How does a binder grip a surface that mixes greasy side chains, charged ones and bare backbone? This site on a short-chain dehydrogenase from Bacillaceae poses that problem, with a helix bearing hydrophobic residues and glutamates beside a largely hydrophobic strand. All structures and binding effects here come from computation, not measurement.

The target: MVANKVVFITGAASGIGYEIGVEFAKQGAKIAFSDVNENVHEVVKDLNEKGYDCISFTCDVTKEDDIQQSIQATFNHYGRMDVLIGVASGKCGFTTLSIFQGR

The starting nanobody: QVQLQESGGGLVQAGGSLRLSCAASGRTDSIILMGWFRQAPGKEREFVAAVIVISGRTYNADSVKGRFTISRDNAKNTVSLQMNSLKPEDTAVYYCAALAIDEDTGLSIDYWGQGTQVTVSS

The two are predicted to dock like this:
């Protein structure tokens, strides 16, 4: 249940991350879509035209400053941040957040 | 907080079929994604298939398209991988994986099973 939650998702321009973001938006969440690929901005523009409340960031998850800036901007925009989802489709598993565990 | 247990691995001839299962226990209501990875000897682990829990939408790696089907039993927190038309290159340890949201931190985290061996002989 993510209704009224603010969710930040990495790897969200395509694939699994995109689909999770869209499904959470359909359930009433407010989504920050982030990806290293700048086409994430067009993805969010399309979603906004369909009436979903979301924002976008170009963000390289290997750079802590990018993550911190994007998270701060999400908080500044929505006033809260409840869930952080790091999505990868590679060999390391589903989440990218293991790099930052222990922080 | 989540435990995953695979079953169904074994030895099969090329062209044959196997069905893997993965049962989740613990705080399973936090799982948003379940799926399978595999690792062949001397190779890096690779994505095989996934299902998004809330939508039922599935994804397959290109190497298994049309041959493998992932499915989920919502009532039992079980995912299955139906593997058809098996090839020797499908030989690997298959790992169940789940992405869950940690309720205390709000951060996503991976959980892994122990793996089950699939061997496809020619």
């Amino acid at each position: 249940m993510v209704a009224n939650k603010v969710v930040f998702i990495t790897g969200a321009a395509s694939g699994i991350g995109y689909e999770i973001g869209v499904e959470f938006a359909k359930q009433g969440a407010k989504i920050a879509f982030s990806d290293v690929n700048e086409n994430v901005h067009e993805v969010v523009k399309d979603l906004n035209e369909k009436g979903y409340d979301c924002i976008s960031f170009t963000c390289d998850v290997t750079k802590e400053d990018d993550i911190q800036q994007s998270i701060q901007a999400t908080f500044n925009h929505y006033g809260r941040m409840d869930v952080l989802i790091g999505v990868a489709s590679g060999k390391c598993g589903f989440t990218t957040l293991s790099i930052f565990q222990g922080r | 907080q989540v435990q995953l247990q695979e079953s169904g691995g074994g030895l099969v001839q090329a062209g044959g079929s196997l069905r893997l299962s993965c049962a989740a226990s613990g705080r399973t209501d936090s799982i948003i994604l379940m799926g399978w990875f595999r690792q062949a000897p001397g190779k890096e682990r690779e994505f095989v298939a996934a299902v998004i829990v809330i939508s039922g939408r599935t994804y397959n790696a290109d190497s298994v398209k049309g041959r493998f089907t992932i499915s989920r039993d919502n009532a039992k927190n079980t995912v299955s991988l139906q593997m058809n038309s098996l090839k020797p290159e499908d030989t690997a340890v298959y790992y169940c994986a789940a992405l869950a949201i940690d309720e205390d931190t709000g951060l996503s985290i991976d959980y892994w099973g122990q793996g089950t061996q699939v061997t496809v002989s020619s």

Numbering is sequential along each chain. Every substitution is made in the binder and judged against the reference, the best design so far.

## Round 1

Is the starting binder improved by G35A, Y59L, A98F and L99F? It appears not; predicted binding worsens greatly. In the reference, Y59 rests on target G15, I16 and E19, and L99 on F94 and T95. Three substitutions add bulk near target F94 and may crowd it, but no reliable pose emerges to show this.

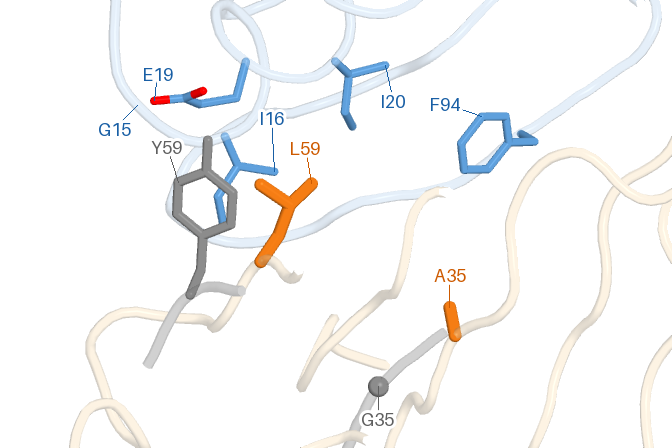
Y59L and G35A near target G15, I16, E19 and F94, with old side chains gray, new ones orange and target residues blue. Only one of the repeated predictions is pictured each time, with dashes for its possible hydrogen bonds; a bond that most other predictions lack is treated as absent in the text.

## Round 2

Does D110H outperform the reference? No, it is predicted to underperform. In CDR3, D110 hydrogen-bonds to the backbone of target F94 and T95, whereas histidine bonds to that of G86. The pose shifts and binder L33 and F37 lose target F94, which may outweigh the new bond.

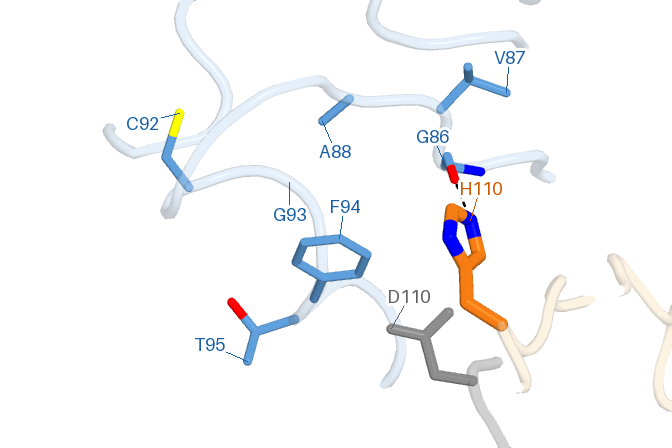
D110H with target G86, G93, F94 and T95.

## Round 3

Will the target be bound less tightly after L33G, A97G, A98L and L99I? Yes, far less tightly, by prediction. Binder L33, A97 and L99 all lean on target F94, so the two glycines plausibly strip away hydrophobic cover. The variant has no dependable pose to check.

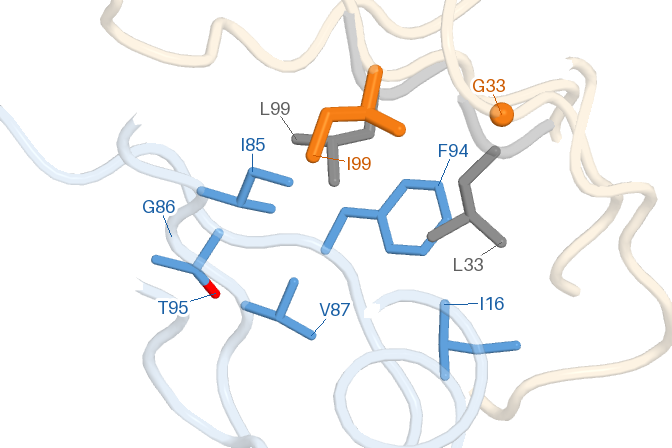
L99I and L33G near target I16, F94 and T95.

## Round 4

Would I32L, S55Y, Y59Q and A97L leave binding unaffected? No, predicted binding drops sharply. Together they disturb contacts with the target's helix (I16, E19, I20, E23), strand (I85) and F94. With the pose uncertain, no single substitution can be blamed.

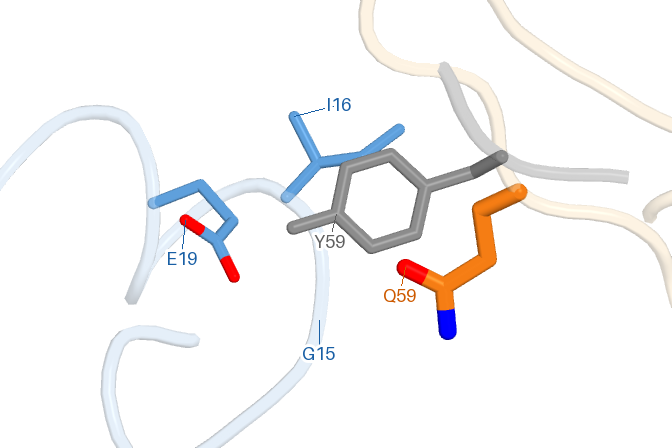
Y59Q near target G15, I16 and E19.

## Round 5

If the reference acquires L99K, which way does binding move? Upward, the prediction says, and this becomes the reference. Leucine only presses against target F94 and T95. Lysine keeps the F94 contact and hydrogen-bonds to the backbone of G86 and G93. Its long chain and amino tip seem to suit this greasy spot lined with carbonyls, even though binder F47 and A50 lose F94.

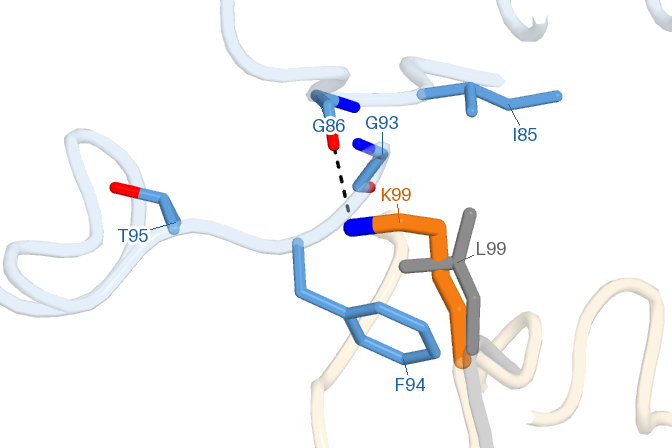
L99K with target G86, G93, F94 and T95.

## Round 6

What is the expected effect of I52F? It is expected to diminish binding greatly. This CDR2 side chain trades target I16 for E23, keeping E19 and I20. Binder I32, S55 and R57 lose their packing against target I85, E23 and E19 respectively, so with these neighbours the ring may cost more than it adds.

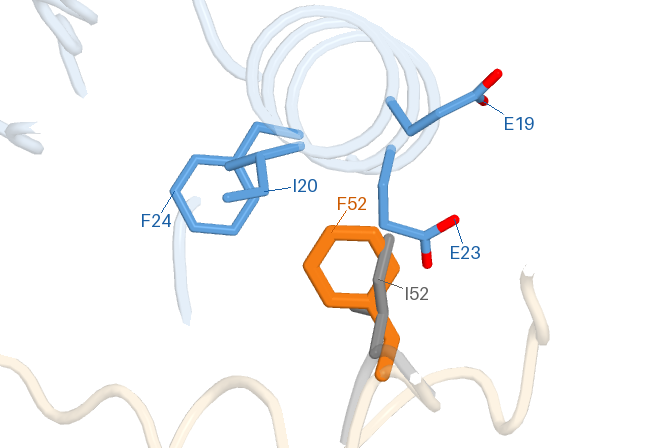
I52F with target E19, I20, E23 and F24, the old binder laid onto the new pose.

## Round 7

Is the binder improved by I32K, S55D, I101V and G106R? It appears not; modelled binding is much worse, in a different pose. Binder positions 32, 55 and 101 lose target I85, E23 and V83. R106 lies against target T62, whereas G106 made a backbone hydrogen bond with L84. Charge on a hydrophobic patch and an acid beside E23 are both plausible liabilities.

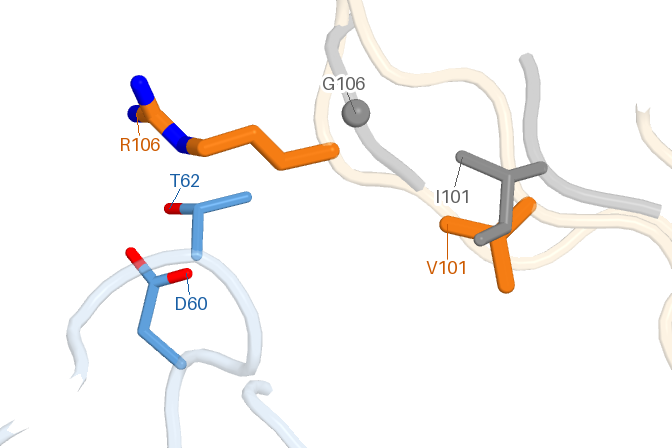
G106R and I101V with target D60 and T62, the old binder laid onto the new pose.

## Round 8

Does L107I outperform the reference? No, predicted performance is on par, and the reference stays. The side chain moves from target L84 to F100, apparently swapping one hydrophobic contact for another of similar worth.

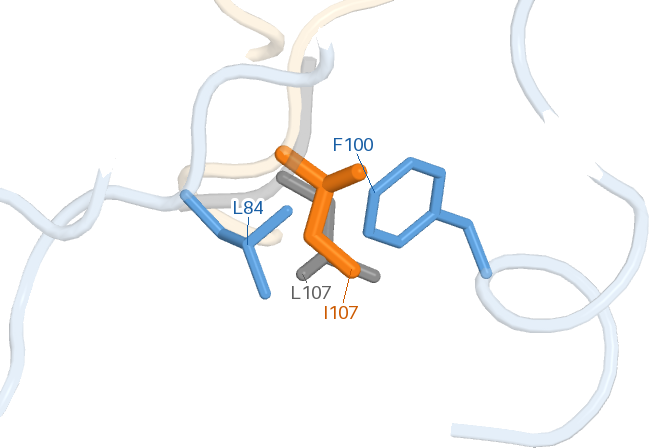
L107I with target L84 and F100.

## Round 9

Will the target be bound less tightly after G35A and K99I? Yes, much less tightly in the model, which finds no trustworthy pose. Isoleucine cannot make lysine's hydrogen bonds to target G86 and G93. That is a likely cost, though A35 may contribute by adding bulk near target F94.

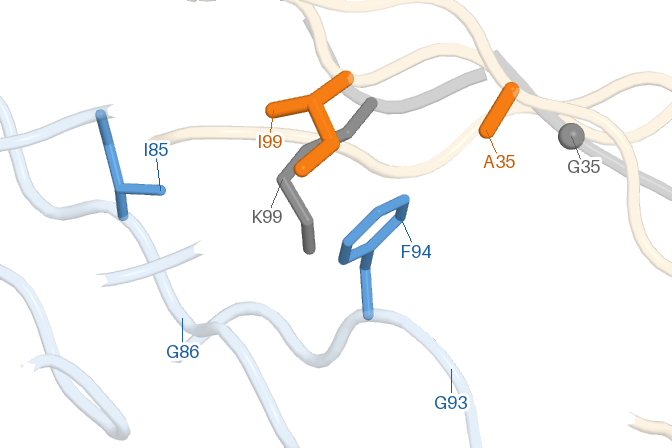
K99I and G35A near target G86, G93 and F94.

## Round 10

Would L33F, R57P, Y59V and A97G leave binding unaffected? No, computed binding falls steeply. Binder F33 gains target I20, but P57 forfeits the salt bridge with E19, V59 loses the hydrogen bond to the G15 backbone, and G97 only grazes F94. Binder K99 also loses its bond to target G93. These losses probably add up.

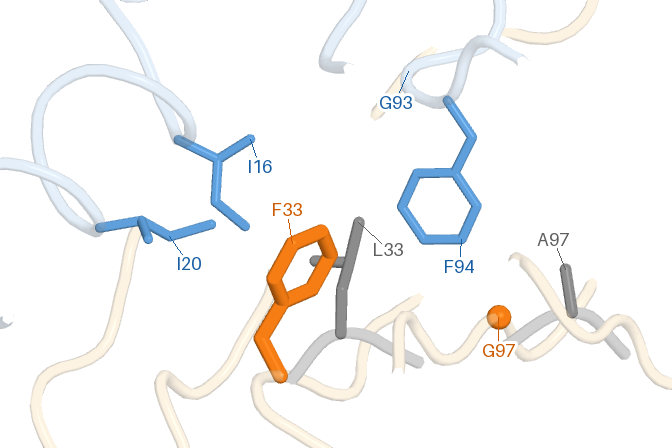
L33F and A97G with target I16, I20, G93 and F94.

## Round 11

With M34L and S108H, which way does binding move? Far downward, by prediction. Binder M34 hardly meets the target, but S108 pairs backbones with target L84, touches I85 and hydrogen-bonds to the G86 backbone. Histidine may be too large here, though no credible pose is available to confirm it.

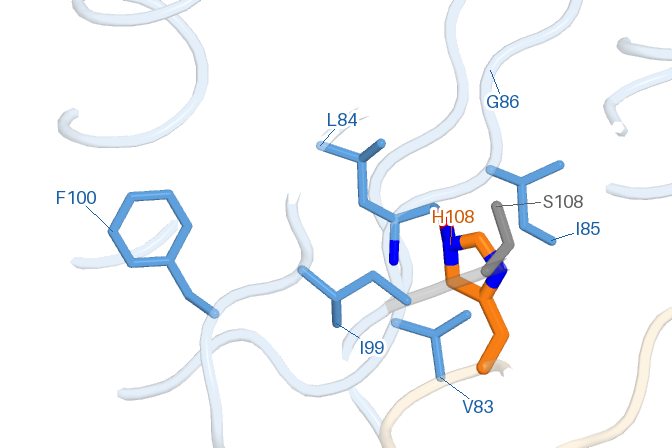
S108H near target L84, I85 and G86.

## Round 12

What is the expected effect of A97S and D110N? They are expected to diminish binding. Binder S97 still touches target F94, while N110 keeps the hydrogen bond to the T95 backbone but loses F94. These small contact changes explain little; lost charge or added polarity beside the ring could matter.

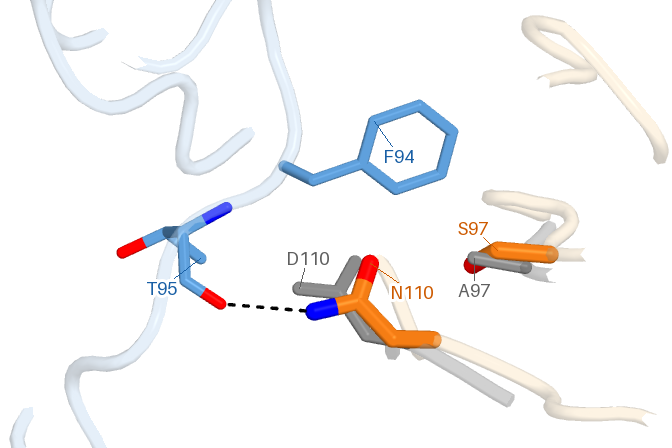
D110N and A97S with target F94 and T95.

## Round 13

Is the binder improved by I54E, K99V, I101V and L107I? It appears not; predicted binding is far worse, with no settled pose. Binder I54 lay against target E23 and Q27, where a glutamate risks repulsion. V99 cannot make lysine's hydrogen bonds, and V101 has less reach toward target V83.

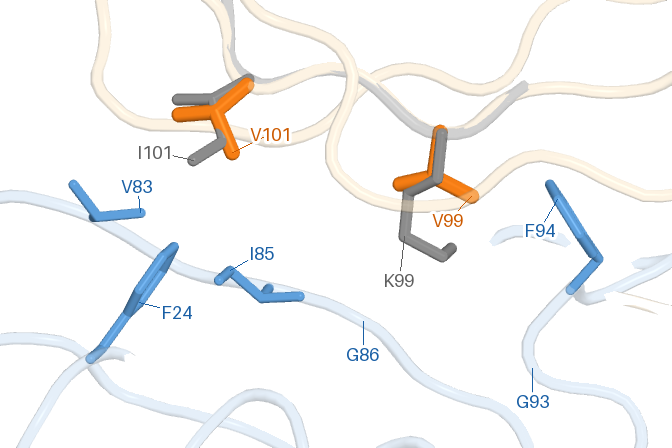
K99V and I101V near target V83, G86, G93 and F94, the variant laid onto the earlier design's pose.

## Round 14

Does the variant with L33I, I52F, Y59I and L107I outperform the reference? Yes, it is predicted to, and it becomes the reference. The pose shifts: binder I33 has no stable contact, F52 covers target E19, I20 and E23, I59 moves from G15 and I16 to E19, and I107 adds L97 to L84. Binder S55 gains a hydrogen bond to target E23, and R57 one to the E19 backbone.

Alone, I52F was predicted to hurt badly and L107I to change little. Altered neighbours may now accommodate the ring, but the credit belongs to the combination.

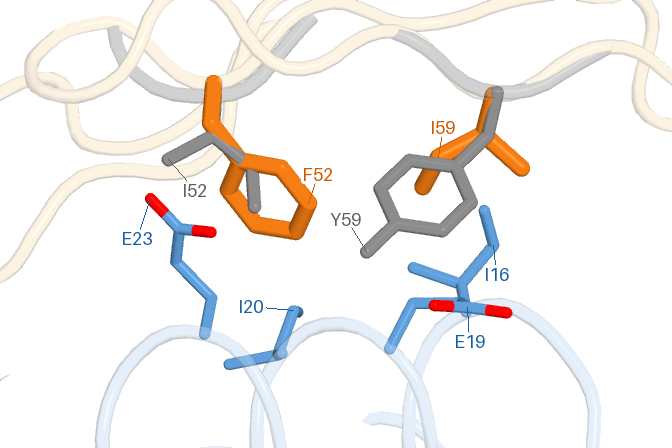
I52F and Y59I with target I16, E19, I20 and E23, the old binder laid onto the new pose.

## Round 15

Will the target be bound less tightly after F52H and K99Y? Yes, far less tightly in the prediction, and in another pose. Binder H52 loses its hold on the helix. Y99 abandons target I20, I85 and G86 to hydrogen-bond with the backbone of T10 and G11. The new bonds seem not to repay the loss of both anchors.

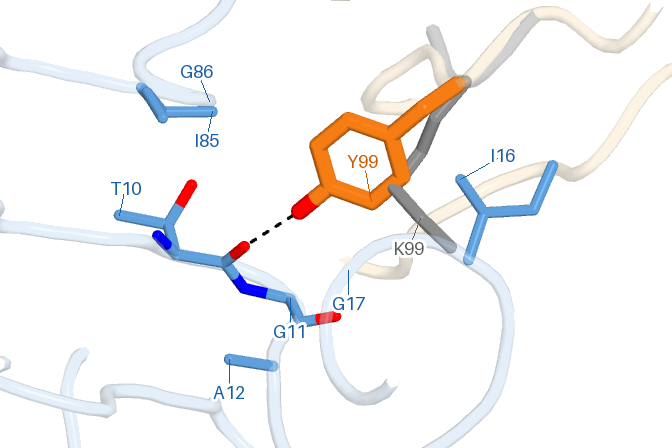
K99Y with target T10, G11, I16 and G86, the old binder laid onto the new pose.

## Round 16

Would D29G and I32F leave binding unaffected? No, predicted binding rises, and both are kept. In CDR1, D29 had no lasting contact and G29 only brushes target M1. Binder I32 touched target F24, whereas F32 spans M1, I20, F24 and I85, although K99 loses I85. The ring plausibly fills the space between helix and strand, but its effect is not isolated from D29G.

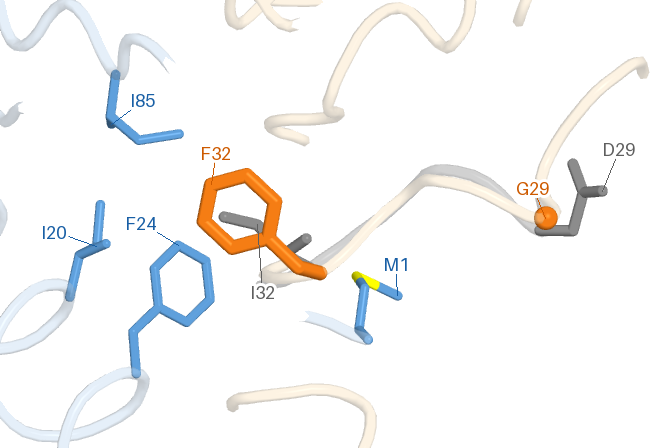
I32F and D29G with target M1, I20, F24 and I85.

## What does this target want?

The best design carries D29G, I32F, L33I, I52F, Y59I, L99K and L107I. It is predicted to bind far better than the start, with a confidently modelled interface.

Its sequence: QVQLQESGGGLVQAGGSLRLSCAASGRTGSIFIMGWFRQAPGKEREFVAAVFVISGRTINADSVKGRFTISRDNAKNTVSLQMNSLKPEDTAVYYCAAKAIDEDTGISIDYWGQGTQVTVSS

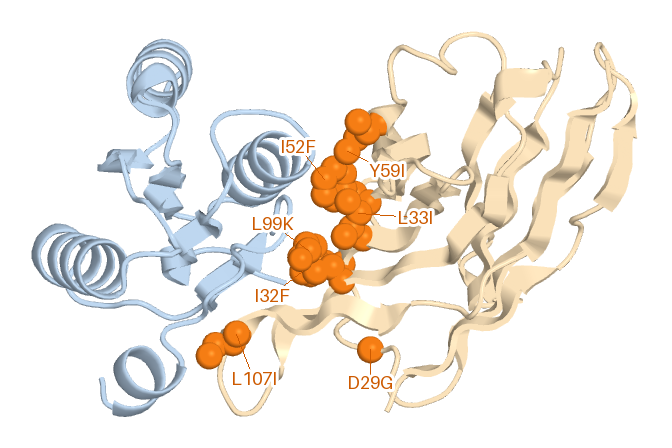
The whole final complex, with the target pale blue, the binder pale orange and side chains that differ from the start as orange spheres.

The predictions favor hydrophobic cover for target I20, F24, V83 and I85, supplied by binder F32 and I101, with I107 against target L84, L97 and F100. Along the strand, they favor keeping small G106 and S108, which pair with the target's L84 backbone, and lysine at 99 to hydrogen-bond with target G86.

On the helix, they favor binder R57 for salt bridges to target E19 and E23, despite the nearby positive K26, and S55 for a hydrogen bond to E23. Phenylalanine at 52 is favored only together with the changes at 33, 59 and 107.

They disfavor replacing binder D110. Variants that put acids near target E23, add charge at binder 32, enlarge 106 or 108, or remove K99 also fare poorly, though each of those changes comes bundled with others.